Nanobody variants against the NrdI protein

The target was NrdI from Alphaproteobacteria, a small flavodoxin-like protein associated with ribonucleotide reductase. Its sequence was: MIPIYFYSSGTGNTLKLAEKLDRPVIRIPIRQDDPLPVPDGPFVLMVPTYGDGNGRGIVPKRVIHFLNDPENRKYLRGVVGTGNRNFGTLFCQAARIVAQKCGVPVLHMAELAGTAADVRAINDILARL

The binder was a nanobody (VHH), and the starting design had the sequence: EVQLVESGGGLVQPGGSLRLSCAASGFTFSGYGMSWVRQAPGKGLEWIGRINLDGDAIYNPSLKSLVTISRDNSKNTLYLQMNSLRAEDTATYYCARNKFVFDPSDDNVLDYWGQGTTVTVSS

The predicted pose of the binder on its target:
């Protein structure tokens, strides 16, 4: 069963979505002092977009540090985006950037903490990996 | 230690074809984009193209019809196929690793280079 590694800020929308999924979820911690998790097999990344529309800092720094390790990148199989549709064209932009840079697909995009339909879609997609 | 070793260079007649190889070691090959660059005698560096982690390649537009870049991650090897070679394609061909970066302005930063392999196109 492929786990989800996820980043979520203190407001916790991505955490709330992760908690609804039928699989192991591992948090990439907010604090720089907290050690990053180390994948030992295939995984999917779930990442929010928090940008202000300026195009800078769209991918959370902890996610950048996690993916700077090529051993982690070789296990990445896809990205699930979370975001706010009020960002317009930047909706889930972090997921799109990560997918492009790491050479993996965007598997799904959900608004905020997601709906029951989002949960079903994510579980179905990951079961087929 | 990151190492990149090119091979397959040599003498080829105009109109001929040649396949260059680049053997990579000392790093997780599948985790990086890779580029080919060439330098004709007495000239500057000319970027040929890049292959991304997913296998999609991006080419210098002036060379796109002449070259094909591919990779085999199971063999840690990068390839350059060249067709319809002309005298102006005589150059040293380098394999290089793209730095892994998230900033789009840095897409073609090359952090490690091979020693090069020489291709001579002559009658």
């Amino acid at each position: 069963m492929i786990p989800i590694y996820f980043y979520s800020s203190g407001t916790g929308n991505t955490l709330k979505l992760a908690e609804k999924l039928d699989r192991p979820v591992i948090r990439i911690p907010i604090r720089q002092d907290d050690p990053l998790p180390v994948p030992d097999g295939p995984f999917v990344l779930m990442v929010p977009t928090y940008g202000d529309g300026n195009g800078r800092g769209i991918v959370p720094k902890r996610v950048i540090h996690f993916l700077n390790d090529p051993e982690n990148r070789k296990y990445l199989r896809g990205v699930v985006g979370t975001g706010n549709r009020n960002f317009g064209t930047l909706f889930c932009q972090a997921a799109r950037i990560v997918a492009q840079k790491c050479g993996v697909p965007v598997l799904h995009m959900a608004e905020l903490a997601g709906t029951a339909a989002d949960v079903r879609a994510i579980n179905d997609i990951l079961a087929r990996l | 230690e990151v190492q990149l070793v090119e091979s397959g260079g040599g003498l080829v007649q105009p109109g001929g074809s040649l396949r260059l190889s680049c053997a990579a070691s000392g790093f997780t090959f599948s985790g990086y984009g890779m580029s080919w660059v060439r330098q004709a005698p007495g000239k500057g560096l000319e970027w040929i193209g890049r292959i991304n982690l997913d296998g999609d390649a991006i080419y210098n537009p002036s060379l796109k019809s002449l070259v094909t870049i591919s990779r085999d991650n199971s063999k840690n090897t990068l390839y350059l196929q060249m067709n319809s070679l002309r005298a102006e394609d005589t150059a040293t061909y380098y394999c290089a690793r793209n730095k892994f970066v998230f900033d789009p302005s840095d897409d073609n930063v090359l952090d490690y280079w091979g020693q090069g392999t020489t291709v001579t196109v002559s009658s």

The site on the target comprised helical residues from Ile64 to Lys74 and from Ile97 to Cys102, together with the loop residues Leu76, Arg77 and Gly103 to Pro105. Residues are numbered sequentially along each chain, without an antibody numbering scheme. All structures and outcomes were computed, so statements about binding reflect the predicted quality of the interface and were never tested experimentally.

In the starting design, CDR1 placed Thr28 and Tyr32 against the target's Pro70, with hydrogen bonds from Thr28 to target Glu71 and from the Gly31 backbone to target Arg73. In CDR2, Leu53 and Asp54 rested on the target's Cys102 and Gly103, respectively. In CDR3, Phe100 lay against target Arg73 and Lys101, Phe102 sat among target Ile64, Leu67, Val98 and Lys101, and Asp107 formed a salt bridge with that same lysine.

The first variant, Gly33→Leu in CDR1, came out ahead of the starting design in the prediction. Glycine had made no stable contact, whereas leucine grazed the target's Lys101, Cys102 and Gly103. Elsewhere, binder Thr28, Asn52 and Leu53 gained packing against target Glu71, Gly103 and Arg73, respectively, while binder Asp54 eased away from Gly103. Because the leucine's own contacts were light, part of the benefit may have come from the way the neighbouring loops settled. The change was carried forward.

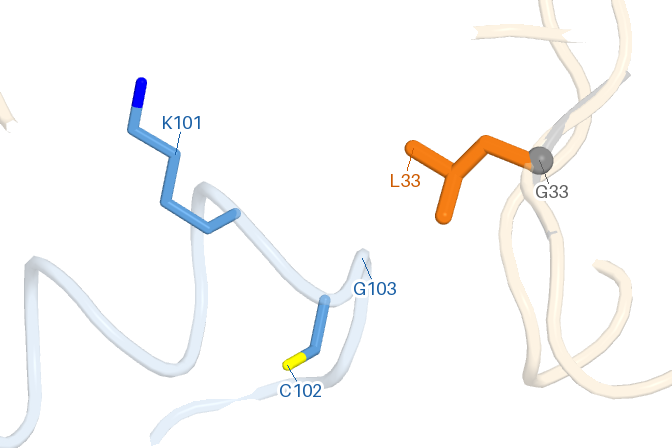
Gly33→Leu near target Lys101, Cys102 and Gly103, with the old binder laid onto the new pose, the old residue in gray, the new side chain in orange and target residues in blue. Each close-up shows one of several predicted models, with close polar atoms joined by dashes; the text counts only contacts that most of the models share.

Asn52→Ser in CDR2, made on the Leu33 design, had a strongly negative predicted effect. Asparagine had rested against the target's Gly103, and with the shorter serine the nanobody could not be placed reliably. Reduced packing may have mattered in this background, although the uncertain structure left the cause open. Asn52 was retained.

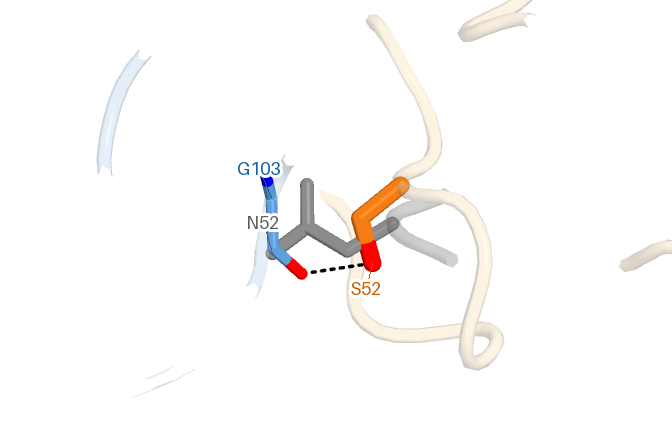
Asn52→Ser beside target Gly103.

With Tyr32→Ala in CDR1, the variant came out far behind the best design so far in the prediction. Tyrosine had lain against the target's Pro70, a favourable pairing because an aromatic ring offers a broad surface to the ring of proline. The variant had no dependable binding pose, plausibly because a methyl group could not replace that surface. It was set aside.

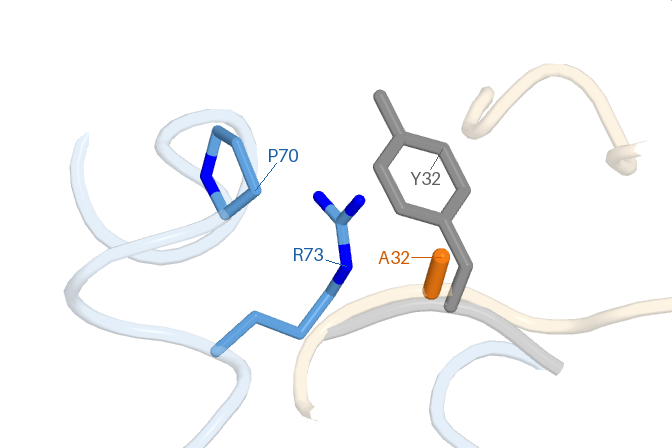
Tyr32→Ala with target Pro70 and Arg73.

Tyr32→Gly, at the same position, also fell far behind in the prediction. It removed the whole side chain that had covered target Pro70, and the arrangement of the complex was again uncertain. Glycine may have loosened the loop as well, but the similar result with alanine pointed to the missing ring as the shared cause. Tyr32 stayed.

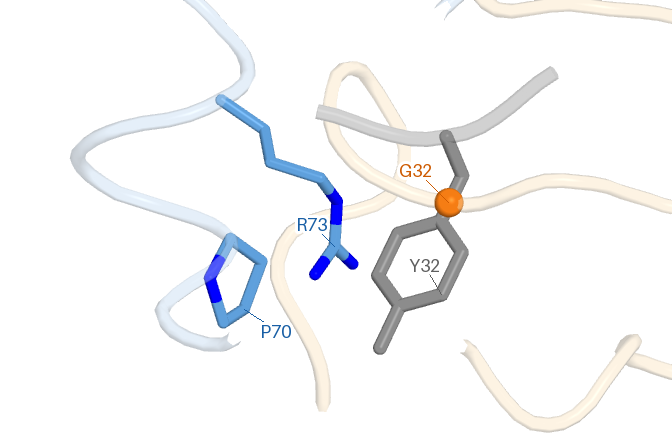
Tyr32→Gly with target Pro70 and Arg73.

The predicted effect of Phe102→Tyr in CDR3 was negative. In the best design so far, phenylalanine occupied a largely hydrophobic patch formed by the target's Val59, Ile64, Leu67, Val98 and Lys101. Tyrosine adds a hydroxyl group, which is costly to bury without a hydrogen-bond partner. That was a likely explanation, though the variant gave no trustworthy pose in which to check it, and phenylalanine was kept.

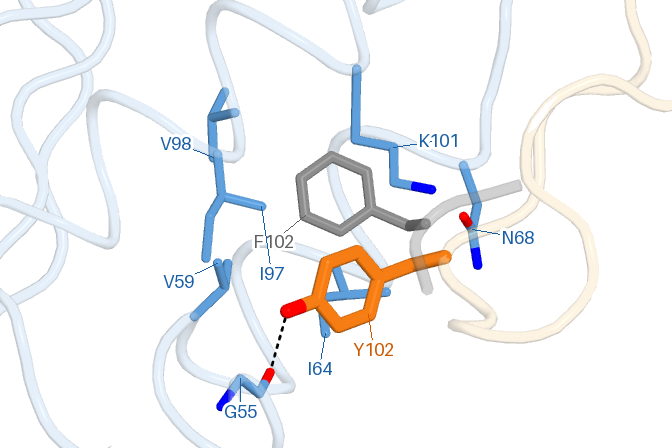
Phe102→Tyr among target residues including Val59, Ile64, Ile97, Val98 and Lys101.

Asp54→Leu in CDR2 came out ahead in the prediction. Aspartate had only brushed the target's Gly103, Val104 and Pro105, whereas leucine packed against Arg77, Val104 and Pro105. A nonpolar side chain probably suited the valine, the proline and the aliphatic part of the arginine better than a short carboxylate did. Nearby, binder Asn52 gained a hydrogen bond to the backbone of target Gly103, while the backbone of binder Leu53 lost one to it. Leu54 joined Leu33 in the best design so far.

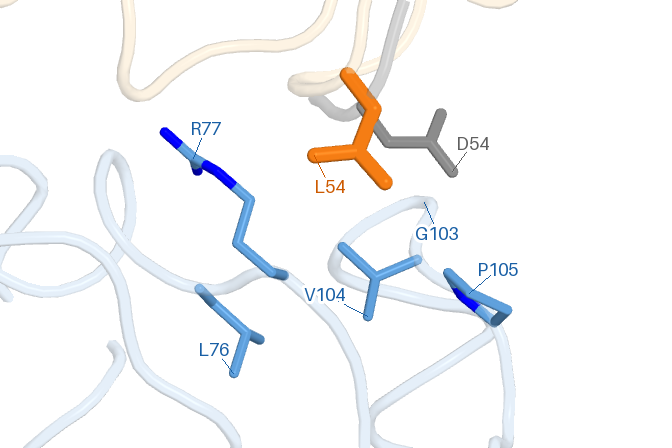
Asp54→Leu with target Leu76, Arg77, Gly103, Val104 and Pro105.

For Phe102→Glu in CDR3, the predicted effect was large and negative. The change exchanged the ring that had contacted target Ile64, Leu67, Val98 and Lys101 for a charged group, and no well-defined complex resulted. Although glutamate could in principle pair with the lysine, the surroundings were mostly nonpolar. Together with the tyrosine variant, this suggested that the patch tolerated polar groups poorly. The change was dropped.

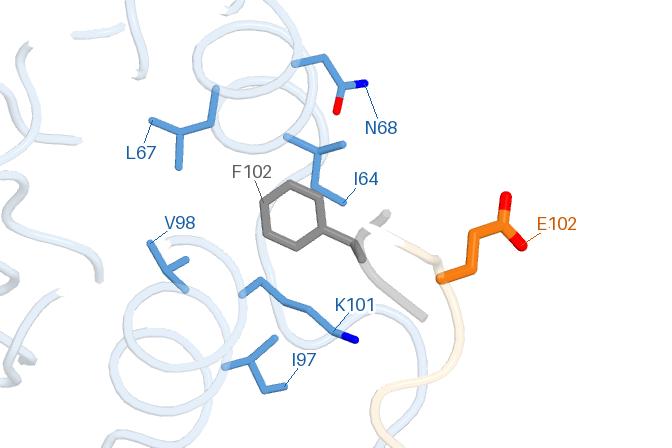
Phe102→Glu, with the variant laid onto the earlier design's pose, near target Ile64, Leu67, Val98 and Lys101.

Asn52→Ser, now made on the design carrying both Leu33 and Leu54, had a positive predicted effect. Serine, like the asparagine before it, lay against target Gly103 and hydrogen-bonded to its backbone, so the contacts alone did not explain the gain. The same change had come out far behind when binder position 54 was aspartate. One possibility was that Leu54 anchored CDR2 in a position where a smaller side chain could make the bond comfortably. Ser52 was carried forward.

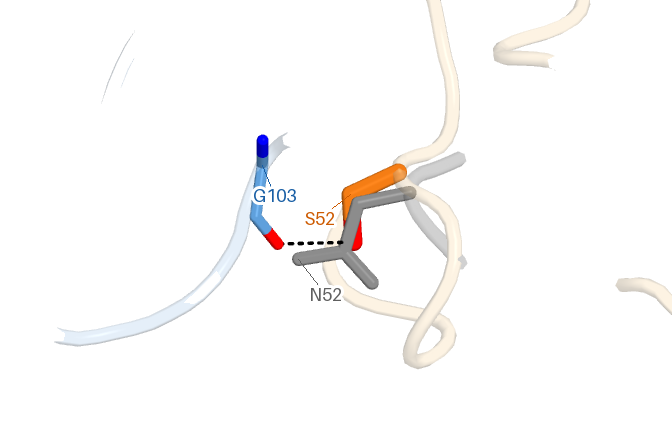
Asn52→Ser in the Leu54 background, beside target Gly103.

Leu54→Tyr in CDR2 left the variant far behind in the prediction. Leucine had packed against the target's Arg77 and Val104. Tyrosine kept those contacts, reached target Leu76, and formed hydrogen bonds to Arg77 and to the backbone of Lys74 and Leu76. These added contacts did not account for the outcome. The larger ring may have been awkward to accommodate, or its hydrogen bonds may merely have replaced bonds to water. Leu54 remained.

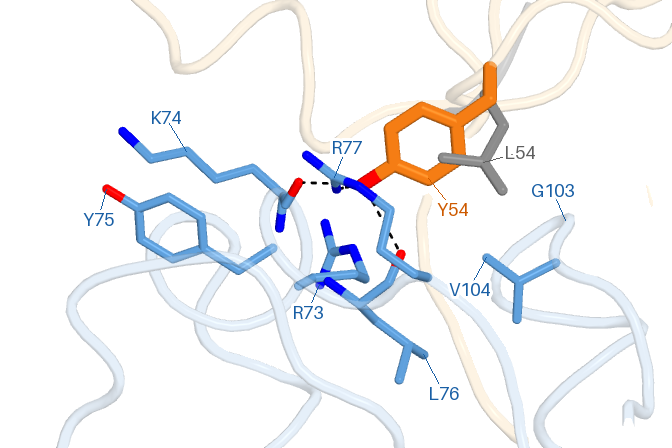
Leu54→Tyr with target residues including Lys74, Leu76, Arg77 and Val104.

At the adjacent CDR2 position, Leu53→Phe came out behind in the prediction. Both side chains rested on the target's Arg73 and Cys102, so the larger ring found no new partner. The contacts gave no clear reason for the difference, although branched leucine may have matched the available space better than a flat ring. Leucine was retained.

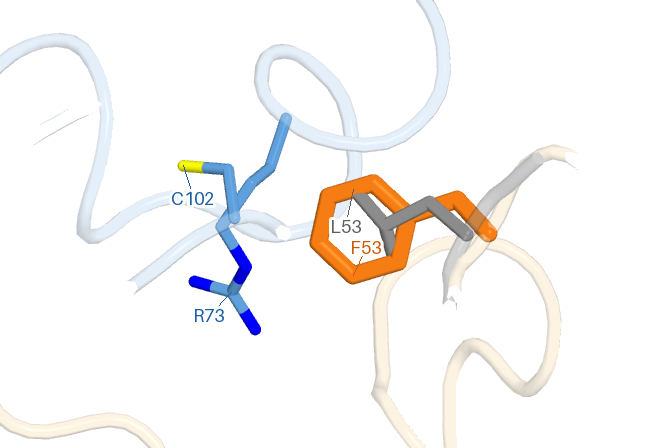
Leu53→Phe with target Arg73 and Cys102.

Phe100→Thr in CDR3 had a strongly negative predicted effect. Phenylalanine had spanned the target's Asn68, Arg73, Lys101 and Cys102, linking the two helical parts of the site. Threonine packed only against Arg73, to which its backbone also made a hydrogen bond. The loop picked up other contacts: binder Val101 met target Asn68, and the backbones of binder Val101 and Phe102 bonded to target Lys101 and Asn68, respectively. These apparently could not make up for the lost ring, and the change was not kept.

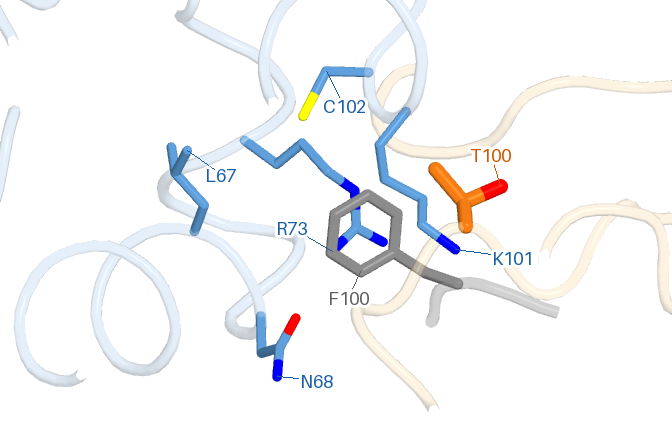
Phe100→Thr with target Leu67, Asn68, Arg73, Lys101 and Cys102.

The variant carrying Thr28→Met in CDR1 came out behind the best design so far in the prediction. Methionine preserved the packing against target Pro70, Glu71 and Lys74, but the hydrogen bond from threonine to Glu71 was gone. A hydroxyl group is a good donor to a carboxylate and the methionine side chain has no equivalent, so the lost bond was the likely cause. Thr28 stayed in place.

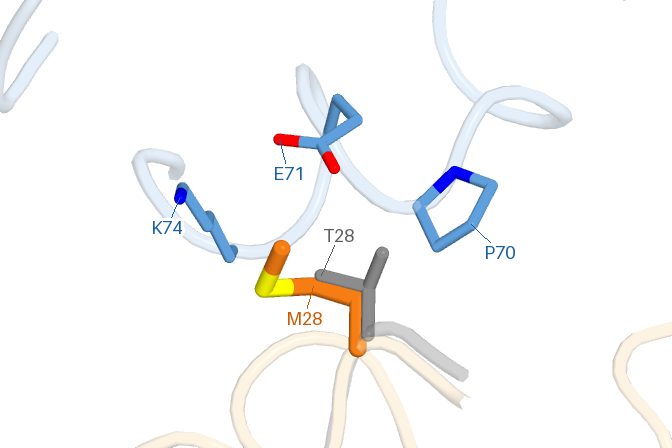
Thr28→Met with target Pro70, Glu71 and Lys74.

Phe100→Glu in CDR3 fell far behind in the prediction. Without the ring that had covered target Asn68, Arg73, Lys101 and Cys102, the nanobody had no reliably modelled position. An acidic residue might seem a natural match for arginine and lysine, but both have long hydrocarbon segments against which an aromatic ring can lie. The threonine and glutamate variants together suggested that this broad packing mattered more than polar pairing, and Phe100 was kept.

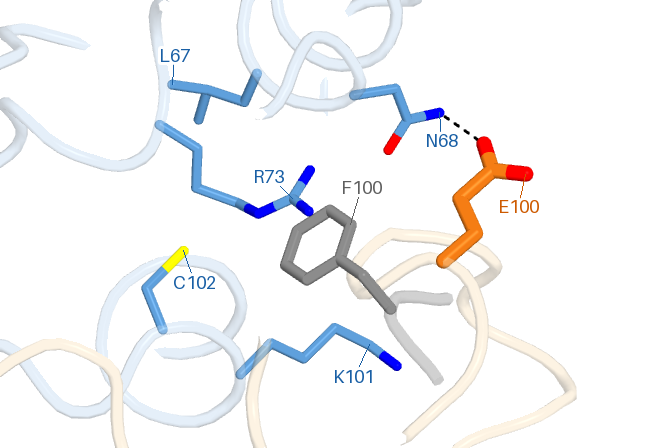
Phe100→Glu with target Leu67, Asn68, Arg73, Lys101 and Cys102.

The predicted effect of Leu54→Gly in CDR2 was negative. Packing against the target's Arg77 and Val104 disappeared, leaving only a glancing contact with Gly103. Leucine had now ranked above aspartate, tyrosine and glycine at this position, consistent with a preference for a nonpolar side chain of moderate size, and it was retained.

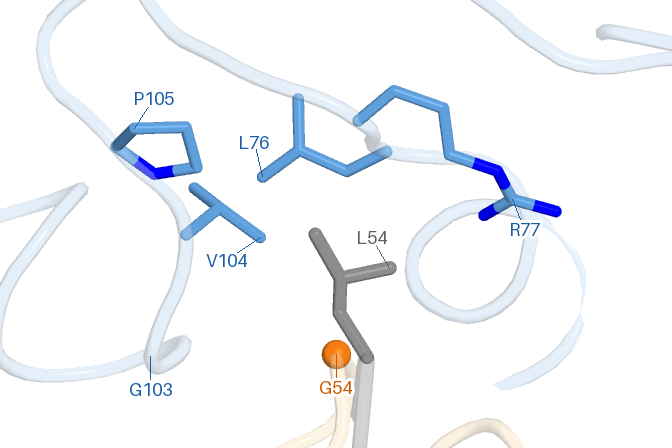
Leu54→Gly with target Leu76, Arg77, Gly103, Val104 and Pro105.

Val101→Thr in CDR3 came out ahead in the prediction. This binder residue lay between the two phenylalanines and made only marginal contact with the target's Lys101, both before and after the change, so the contacts did not explain the improvement. Threonine has nearly the shape of valine but is more polar, which may have suited a position little buried by the target. The change was kept.

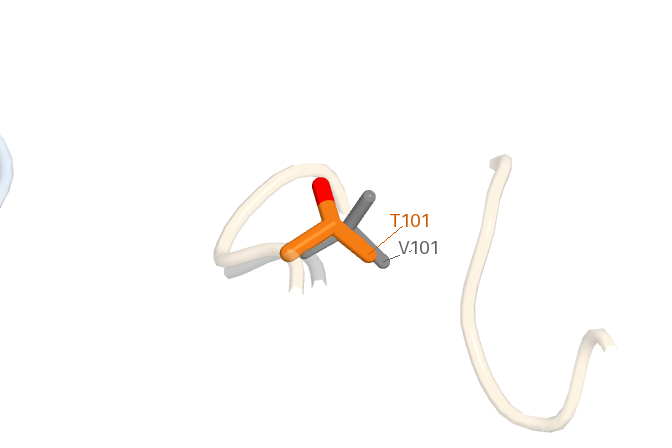
Val101→Thr, with no target residue close enough to be drawn.

The best design overall combined Gly33→Leu, Asn52→Ser, Asp54→Leu and Val101→Thr. It came out far ahead of the starting design in the prediction, and its interface was modelled with confidence. Its sequence was: EVQLVESGGGLVQPGGSLRLSCAASGFTFSGYLMSWVRQAPGKGLEWIGRISLLGDAIYNPSLKSLVTISRDNSKNTLYLQMNSLRAEDTATYYCARNKFTFDPSDDNVLDYWGQGTTVTVSS

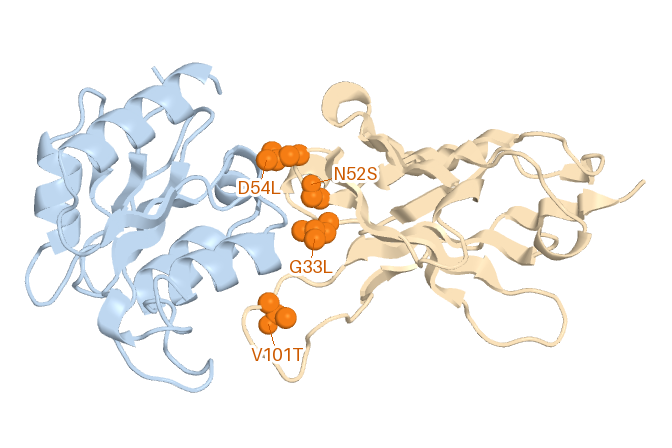
The whole final complex, with the target in pale blue, the binder in pale orange and the side chains that differ from the starting design as orange spheres.

Taken together, the predictions favoured an interface built on three aromatic residues of the binder. Phe102 filled the hydrophobic patch around target Ile64, Leu67, Ile97 and Val98, Phe100 bridged from target Leu67, Asn68 and Arg73 to Lys101 and Cys102, and Tyr32 covered target Pro70. Around them, leucine was preferred at binder position 33 against target Cys102, at 53 against Arg73 and Cys102, and at 54 against Arg77 and Val104. Small hydroxyl-bearing side chains were favoured at position 28, bonding to target Glu71, at the lightly engaged position 101, and at position 52, bonding to the target's Gly103 backbone, although serine there helped only once Leu54 was present. The bond from the binder's Gly31 backbone to target Arg73 and the salt bridge from binder Asp107 to target Lys101 were present in both the starting and final designs, but neither position was varied.

The predictions disfavoured removing any of the three rings, placing polar or charged groups at binder positions 100 and 102, and giving up the hydrogen bond at 28. They also went against aromatic replacements for the leucines at 53 and 54, and against glycine or aspartate at 54. On the whole, they favoured side chains matched to the local surface in size and polarity over those that simply made more contacts.